# Mutating a minibinder against a maleate cis-trans isomerase family protein

How does a small protein cover a surface where greasy side chains lie among charges and exposed backbone groups? Burying hydrocarbon is generally favorable, but a polar group stripped of water needs a new partner. That was the problem for a 78-residue minibinder against a maleate cis-trans isomerase family protein from Hyphomicrobiales.

Target sequence: MKYTSPAHASIVALRQLNAKRIALLSPYELALHRLLPPFLRENGFEISADGTFATSSGTENNKLHRDSIFTAAKELVRHNSPDALFMSCTAMPIVPHIETLEREIGIPVISSTQAMAWDALRLIGYTRPINGFGRLLASPRL

Starting binder: MKKLSKKEREEEIKILESFIKKVDEIYEEAKEESDYSEDDLELLANALDSLQEELEKYEDDEDEKRYKEAKDAKFYFN

Folding the sequences together gives this model.
């Protein structure tokens, strides 16, 4: 029937934006992070650049400062002309910053949490744009 | 170096709460409409759960000694 998950929603969202070359940012330890580029390539994307904060797995230590996220994102998107930035993980508190970051880097930004909300709305047929949370949600879902 | 200010955190919470409110309004409308199935409602409920989990990360500010300023964290790219 109808189904989505953070990983599935993110792939569908990137395709909706017609993104081909992805900058990839995560907070994951290096070993876990390294699983993401092959996953995206298997789904038809090129990786322009990727990086991680390699933070500890504890939720008490998982808060990243907005400035650190923005600095890393801006560095990643300087390489190899990405079409979109994918921020993989709900452990990074990025939804409130998506619109501002898109304005600063000039390309769409996708978070796993944003994409899941977007895909749920798409699958139920809710087509009205939602402004303030990035280009993905601001676009009509047809 | 620089901590996330209390004012900045409060503003981030407000923005996320406004998004949650909008998705919740859609969910409540869908509950009253015969055009939306139980599967549709579950999709929206799962999206709301994900947003609430993110909100909880912003609301955990009771112990600054546990708060880690990630501005000094190394970023490993390429």
């Amino acid at each position: 029937m109808k189904y989505t998950s953070p990983a599935h929603a993110s792939i569908v969202a990137l395709r909706q934006l017609n993104a081909k070359r992805i900058a990839l940012l995560s907070p994951y330890e290096l070993a876990l992070h390294r699983l993401l580029p092959p996953f995206l390539r298997e789904n038809g994307f090129e990786i322009s650049a990727d990086g991680t904060f390699a933070t500890s797995s504890g939720t008490e230590n998982n808060k990243l400062h907005r400035d650190s996220i923005f600095t890393a994102a801006k560095e990643l998107v300087r390489h190899n002309s990405p079409d979109a930035l994918f921020m993989s993980c709900t452990a990074m508190p990025i939804v409130p910053h998506i619109e501002t970051l898109e304005r600063e880097i000039g390309i769409p930004v996708i978070s796993s949490t944003q994409a899941m909300a977007w895909d749920a709305l798409r699958l139920i047929g809710y087509t009205r744009p939602i402004n303030g949370f990035g280009r993905l949600l601001a676009s009509p879902r047809l | 170096m620089k901590k996330l200010s209390k004012k900045e955190r409060e503003e981030e919470i407000k923005i996320l709460e406004s998004f949650i409110k909008k998705v919740d309004e859609i969910y409540e409308e869908a509950k009253e409409e015969s055009d939306y199935s139980e599967d549709d409602l579950e999709l929206l409920a799962n999206a709301l759960d994900s947003l609430q989990e993110e909100l909880e990360k912003y609301e955990d500010d009771e112990d600054e000694k546990r708060y880690k300023e990630a501005k000094d964290a190394k970023f490993y790219f390429n």

All structures and outcomes here were predicted by computation, and none was measured. Each design was made from, and compared with, the best one so far, called the parent sequence. Residues belong to the binder unless marked as the target's.

## 1. K22M+L43I

K22M+L43I underperformed the starting sequence in silico. L43, on helix 2, had nestled among target K2, Y3, T4, A120, L123 and I124, while K22, on helix 1, only grazed target I130. The mutant could not be placed reliably. Isoleucine's branch near the backbone may have fitted poorly, but neither mutation was tested alone.

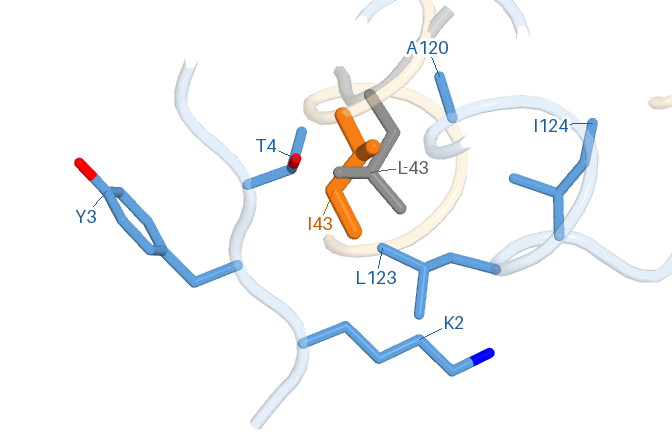
L43I beside target K2, Y3, T4, A120, L123 and I124, with the old side chain gray, the new one orange and target residues blue. Throughout, dashed lines are the polar contacts of just the one model drawn; the description keeps to bonds found in a majority of the models.

## 2. E12D+F77P

E12D+F77P came out level with the parent sequence. On helix 1, the shorter acid kept the hydrogen bond to target H97 and added a salt bridge to target R66. In the tail, proline gave up phenylalanine's contact with target L76. Gains and losses may have cancelled, and neither mutation was kept.

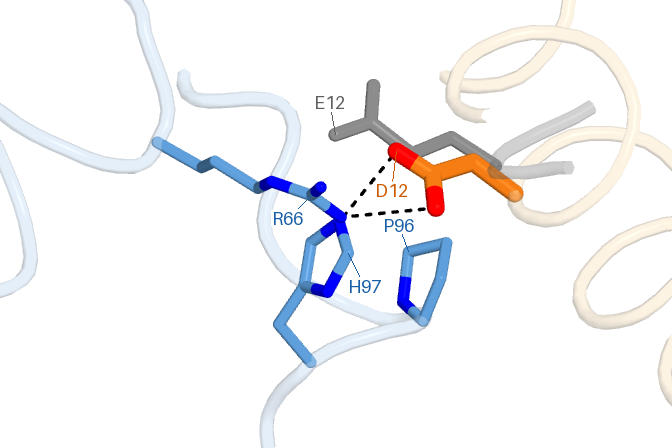
E12D with target R66, P96 and H97.

## 3. I15K+K57V

I15K+K57V outperformed the parent sequence in silico by a wide margin and replaced it. K15, on helix 1, lay against target P96 and F133 as isoleucine had, and added a hydrogen bond to the target G132 backbone. Lysine plausibly suited this spot because its hydrocarbon stem ends in a polar donor. V57, on helix 2, kept contact with target A91, while Y58 gained a hydrogen bond to the target I94 backbone. The credit could not be divided.

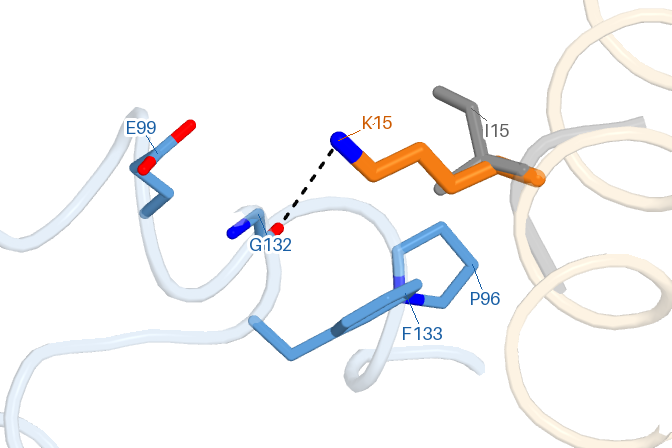
I15K with target P96, E99, G132 and F133.

## 4. E12L+F75Y

With E12L+F75Y, the binder underperformed in silico. L12 touched target P96 and H97 but could not hydrogen-bond to the histidine. F75, in the tail, had sat among target L25, G51, T52, F53, A72 and L76, whereas tyrosine reached only target A72, E75 and L76. Its hydroxyl may have been unwelcome in that largely nonpolar pocket, though either mutation could have been responsible.

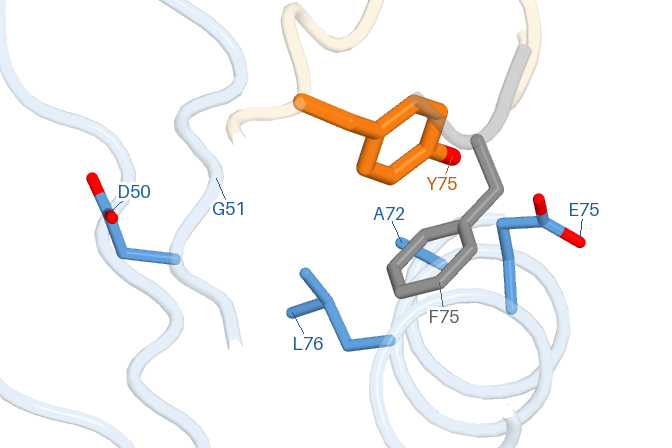
F75Y near target A72, E75 and L76, with the old binder laid onto the new pose.

## 5. A73D+Y76H

A73D+Y76H matched the parent sequence and was not kept. In the tail, D73 gained hydrogen bonds to target S68 and the target H65 backbone, without evident benefit. H76 traded contact with target F53 for target T52 and preserved the backbone pairing with that threonine, a bond that needs no particular side chain.

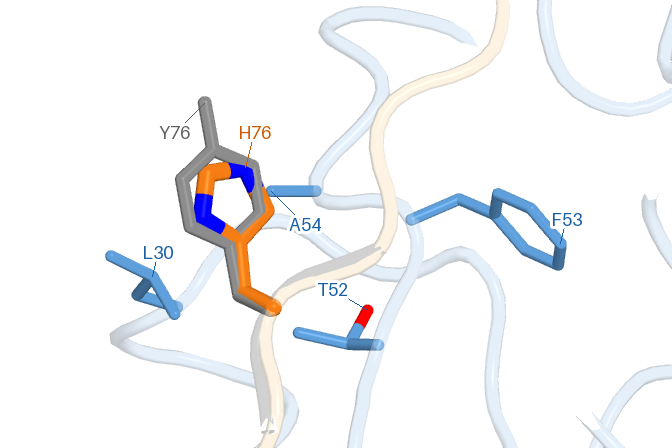
Y76H with target L30, T52, F53 and A54.

## 6. L4V+F19L

L4V+F19L outperformed in silico and became the parent sequence. V4, in the opening loop, still touched target H65. On helix 1, L19 stayed against target I130, F133 and L137 but lost phenylalanine's reach to target V95 and A117. The contacts did not readily explain the improvement.

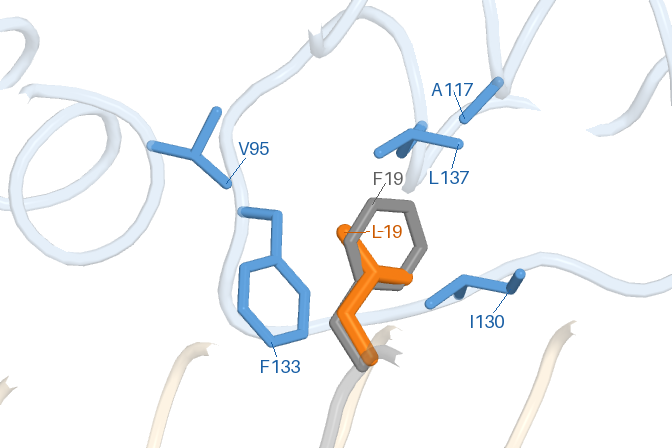
F19L with target V95, A117, I130, F133 and L137.

## 7. M1S+E12D

M1S+E12D made no appreciable difference. S1 only brushed target D67. D12 retained the hydrogen bond to target H97, and both D12 and E8 formed salt bridges with target R66. Such pairs often repay little more than the cost of shedding water, which may be why the parent sequence stood.

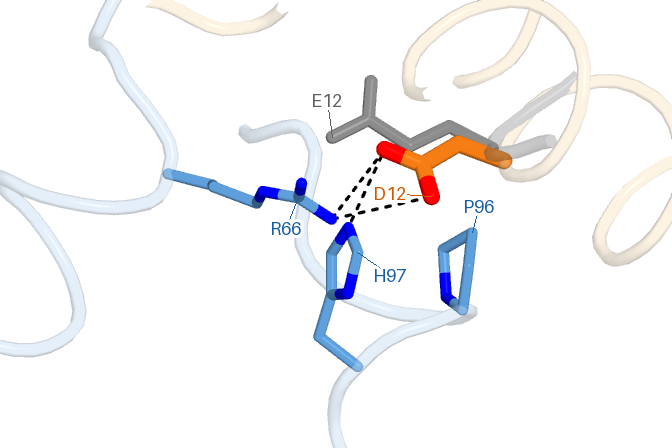
E12D beside target R66, P96 and H97.

## 8. E33D+S50V+R66L+K71D

The combination E33D+S50V+R66L+K71D outperformed the parent sequence in silico and was carried forward. On helix 2, S50 had touched target M116, and the more hydrophobic valine also reached target P6, T90 and T113. R66L removed a positive charge from beside target K63. Loop residues D33, L66 and D71 made no lasting target contact. Fuller packing and reduced repulsion were both plausible causes, but neither was isolated.

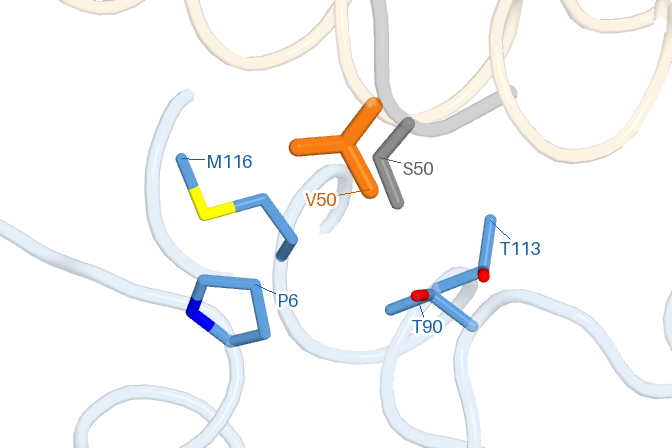
S50V with target P6, T90, T113 and M116.

## 9. M1S+D39E

M1S+D39E tied with the parent sequence. Position 1 had no stable partner as either residue. On helix 2, D39 had rested against target M1, while the longer glutamate only skimmed target M1 and K2, suggesting that this contact mattered little.

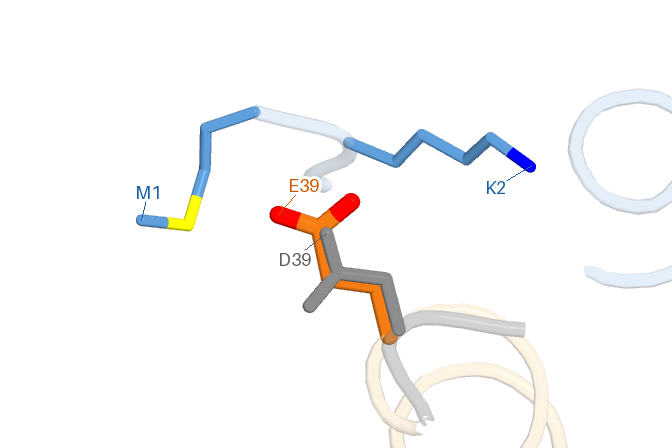
D39E with target M1 and K2.

## 10. D60S+F77L

The prediction hardly moved with D60S+F77L. Serine dropped a faint loop contact with target K63. L77 kept target A49 and H79 but lost target L76, so a smaller hydrophobic side chain appeared adequate.

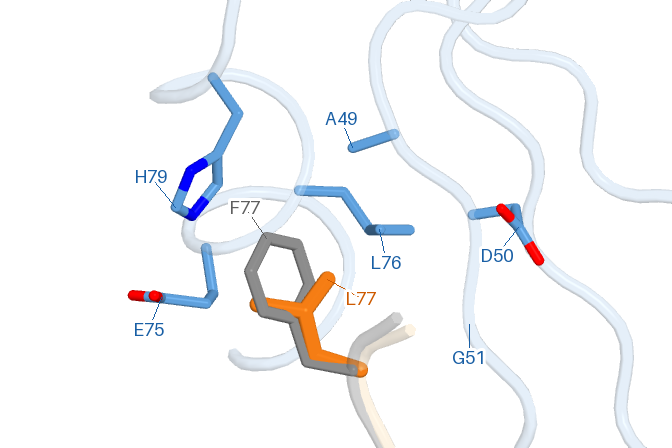
F77L with target A49, L76 and H79.

## 11. R9T+A47K

R9T+A47K underperformed severely in silico, and no dependable bound arrangement emerged. R9, on helix 1, had only grazed target N62. A47, on helix 2, had lightly touched target M116, A117 and A120. A small residue's light contact can conceal a tight space, and a long, charged lysine may not have fitted against that nonpolar helix face. A role for R9T could not be excluded.

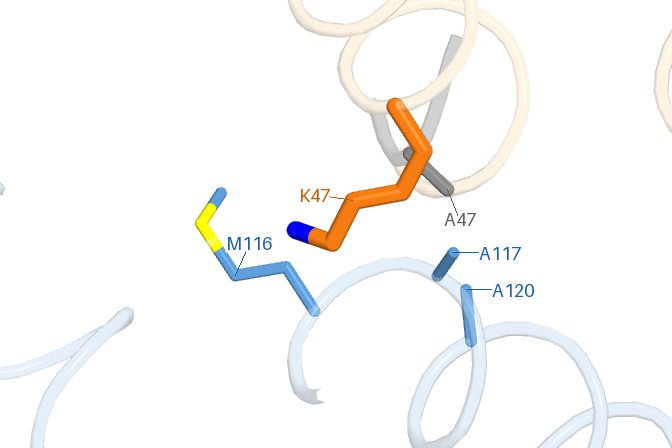
A47K with target M116, A117 and A120.

## 12. D39E+E69Q

D39E+E69Q performed on a par with the parent sequence. This time E39 kept aspartate's contact with target M1, along with its charge. Loop position 69 had no steady partner, whether charged or neutral.

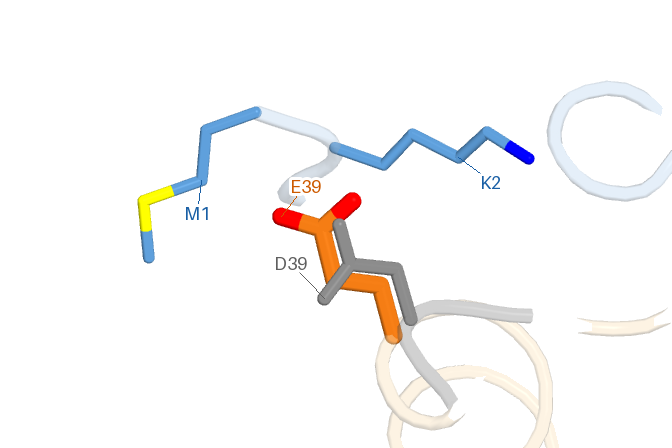
D39E beside target M1 and K2.

## 13. D61S+A70E

The result for D61S+A70E was also neutral. Of these loop residues, S61 picked up a contact with target N62, while position 70 did not engage the target before or after, which probably left room for the added charge.

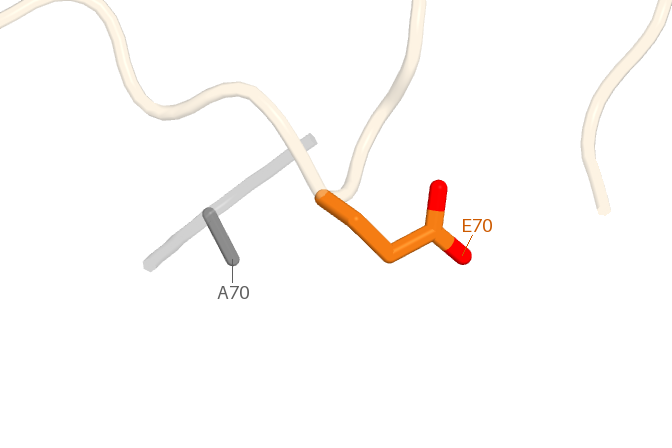
A70E, with the old binder laid onto the new pose and no target residue near enough to draw.

## 14. E12D+F77L

E12D+F77L drew even with the parent sequence. D12 preserved the hydrogen bond to target H97, and L77 held target L76 and H79 while losing target A49. Each substitution apparently conserved enough of the original chemistry.

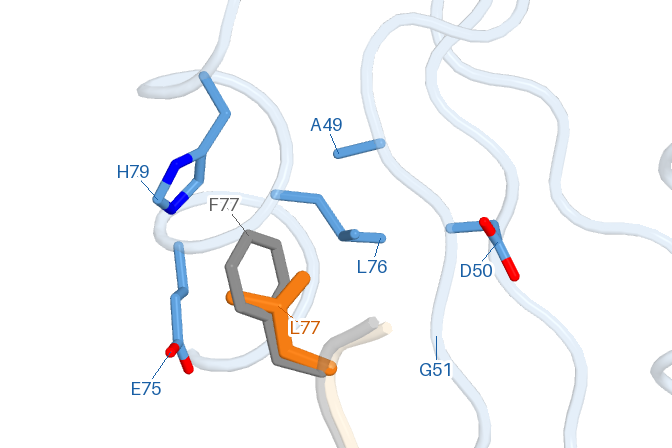
F77L beside target A49, L76 and H79.

## 15. M1S+E12D

Repeated on the newer parent sequence, M1S+E12D again changed little. S1 found no lasting partner, and D12 bonded to target H97 just as glutamate had, this time without a salt bridge to target R66.

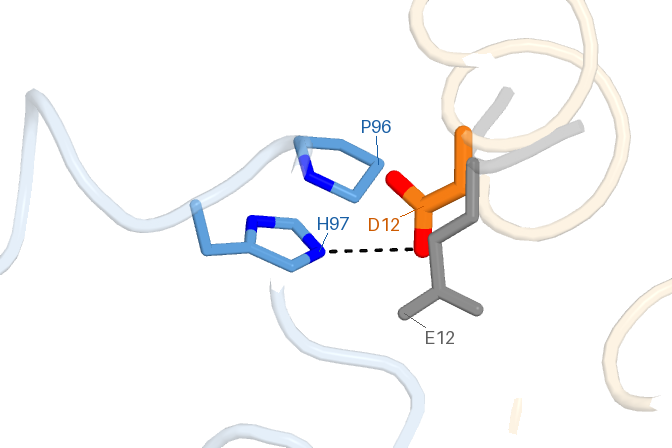
E12D with target P96 and H97.

## 16. I26L+D60S+D63K+F77L

I26L+D60S+D63K+F77L neither outperformed nor underperformed in silico. On helix 1, L26 kept target Y126 and exchanged target L121 for target I124, one greasy neighbor for another. Loop residues S60 and K63 had no stable contacts, and L77 again lay against target L76 and H79.

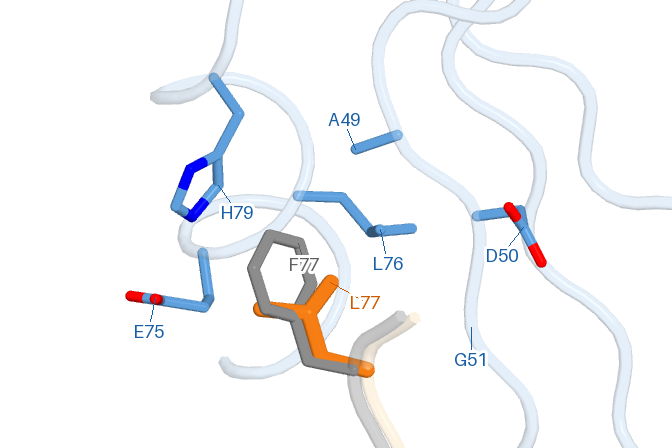
F77L near target A49, L76 and H79.

## 17. E12D+L19Q

E12D+L19Q underperformed the parent sequence in silico. L19 had contacted target I130, F133 and L137, but glutamine retained only target F133. D12 still bonded to target H97. Since E12D had been tolerated on this parent sequence in designs 14 and 15, the likelier cause was a polar amide in a hydrophobic patch.

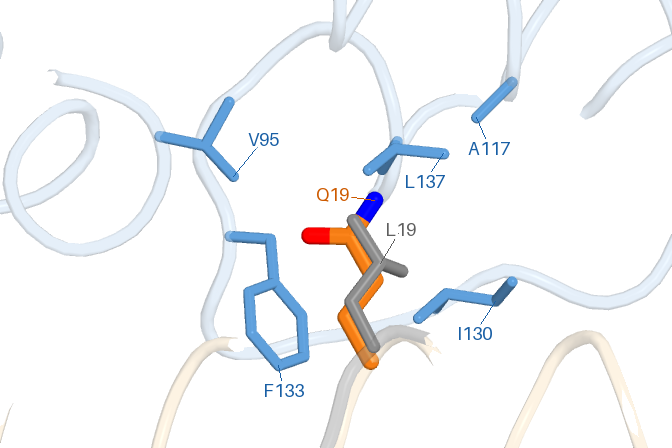
L19Q with target V95, A117, I130, F133 and L137.

## What this target wants from a binder

Design 8 was the best overall, carrying L4V+I15K+F19L+E33D+S50V+K57V+R66L+K71D. It far outperformed the start in silico, and its interface was predicted with confidence.

Final sequence: MKKVSKKEREEEIKKLESLIKKVDEIYEEAKEDSDYSEDDLELLANALDVLQEELEVYEDDEDEKLYKEADDAKFYFN

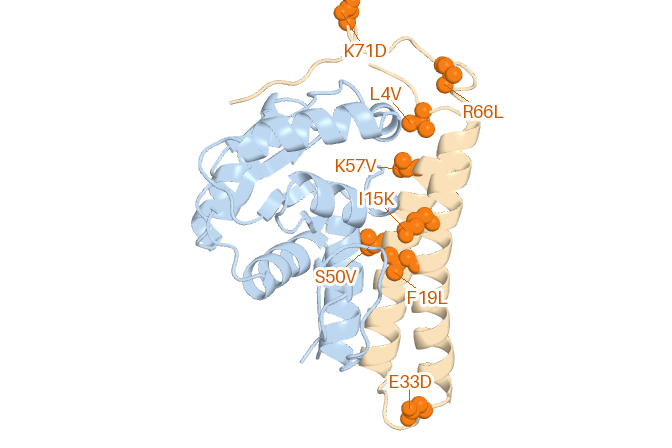
The final complex, with the target pale blue, the binder pale orange and side chains that differ from the start as orange spheres.

The predictions favored a hydrophobic face spanning both helices: L19 against target I130, F133 and L137, isoleucine or leucine at 26 against target Y126, L43 and L44 around target I124, and V50 beside target T113 and M116. In the tail, they favored F75 among target L25, F53 and L76, with Y76 and N78 pairing through their backbones with the target strand at T52 and D50.

The favored polar groups had specific partners: either acid at 12 for target H97, K15 for the target G132 backbone, and E54 and Y58, both left unmutated, for the target backbone around I94. V57, against target A91, arrived together with K15 in the largest gain.

The changes to avoid, each inferred from a paired mutation, were glutamine at 19, lysine at 47, tyrosine at 75, leucine at 12 and isoleucine at 43. Extra salt bridges and most loop substitutions brought no predicted advantage.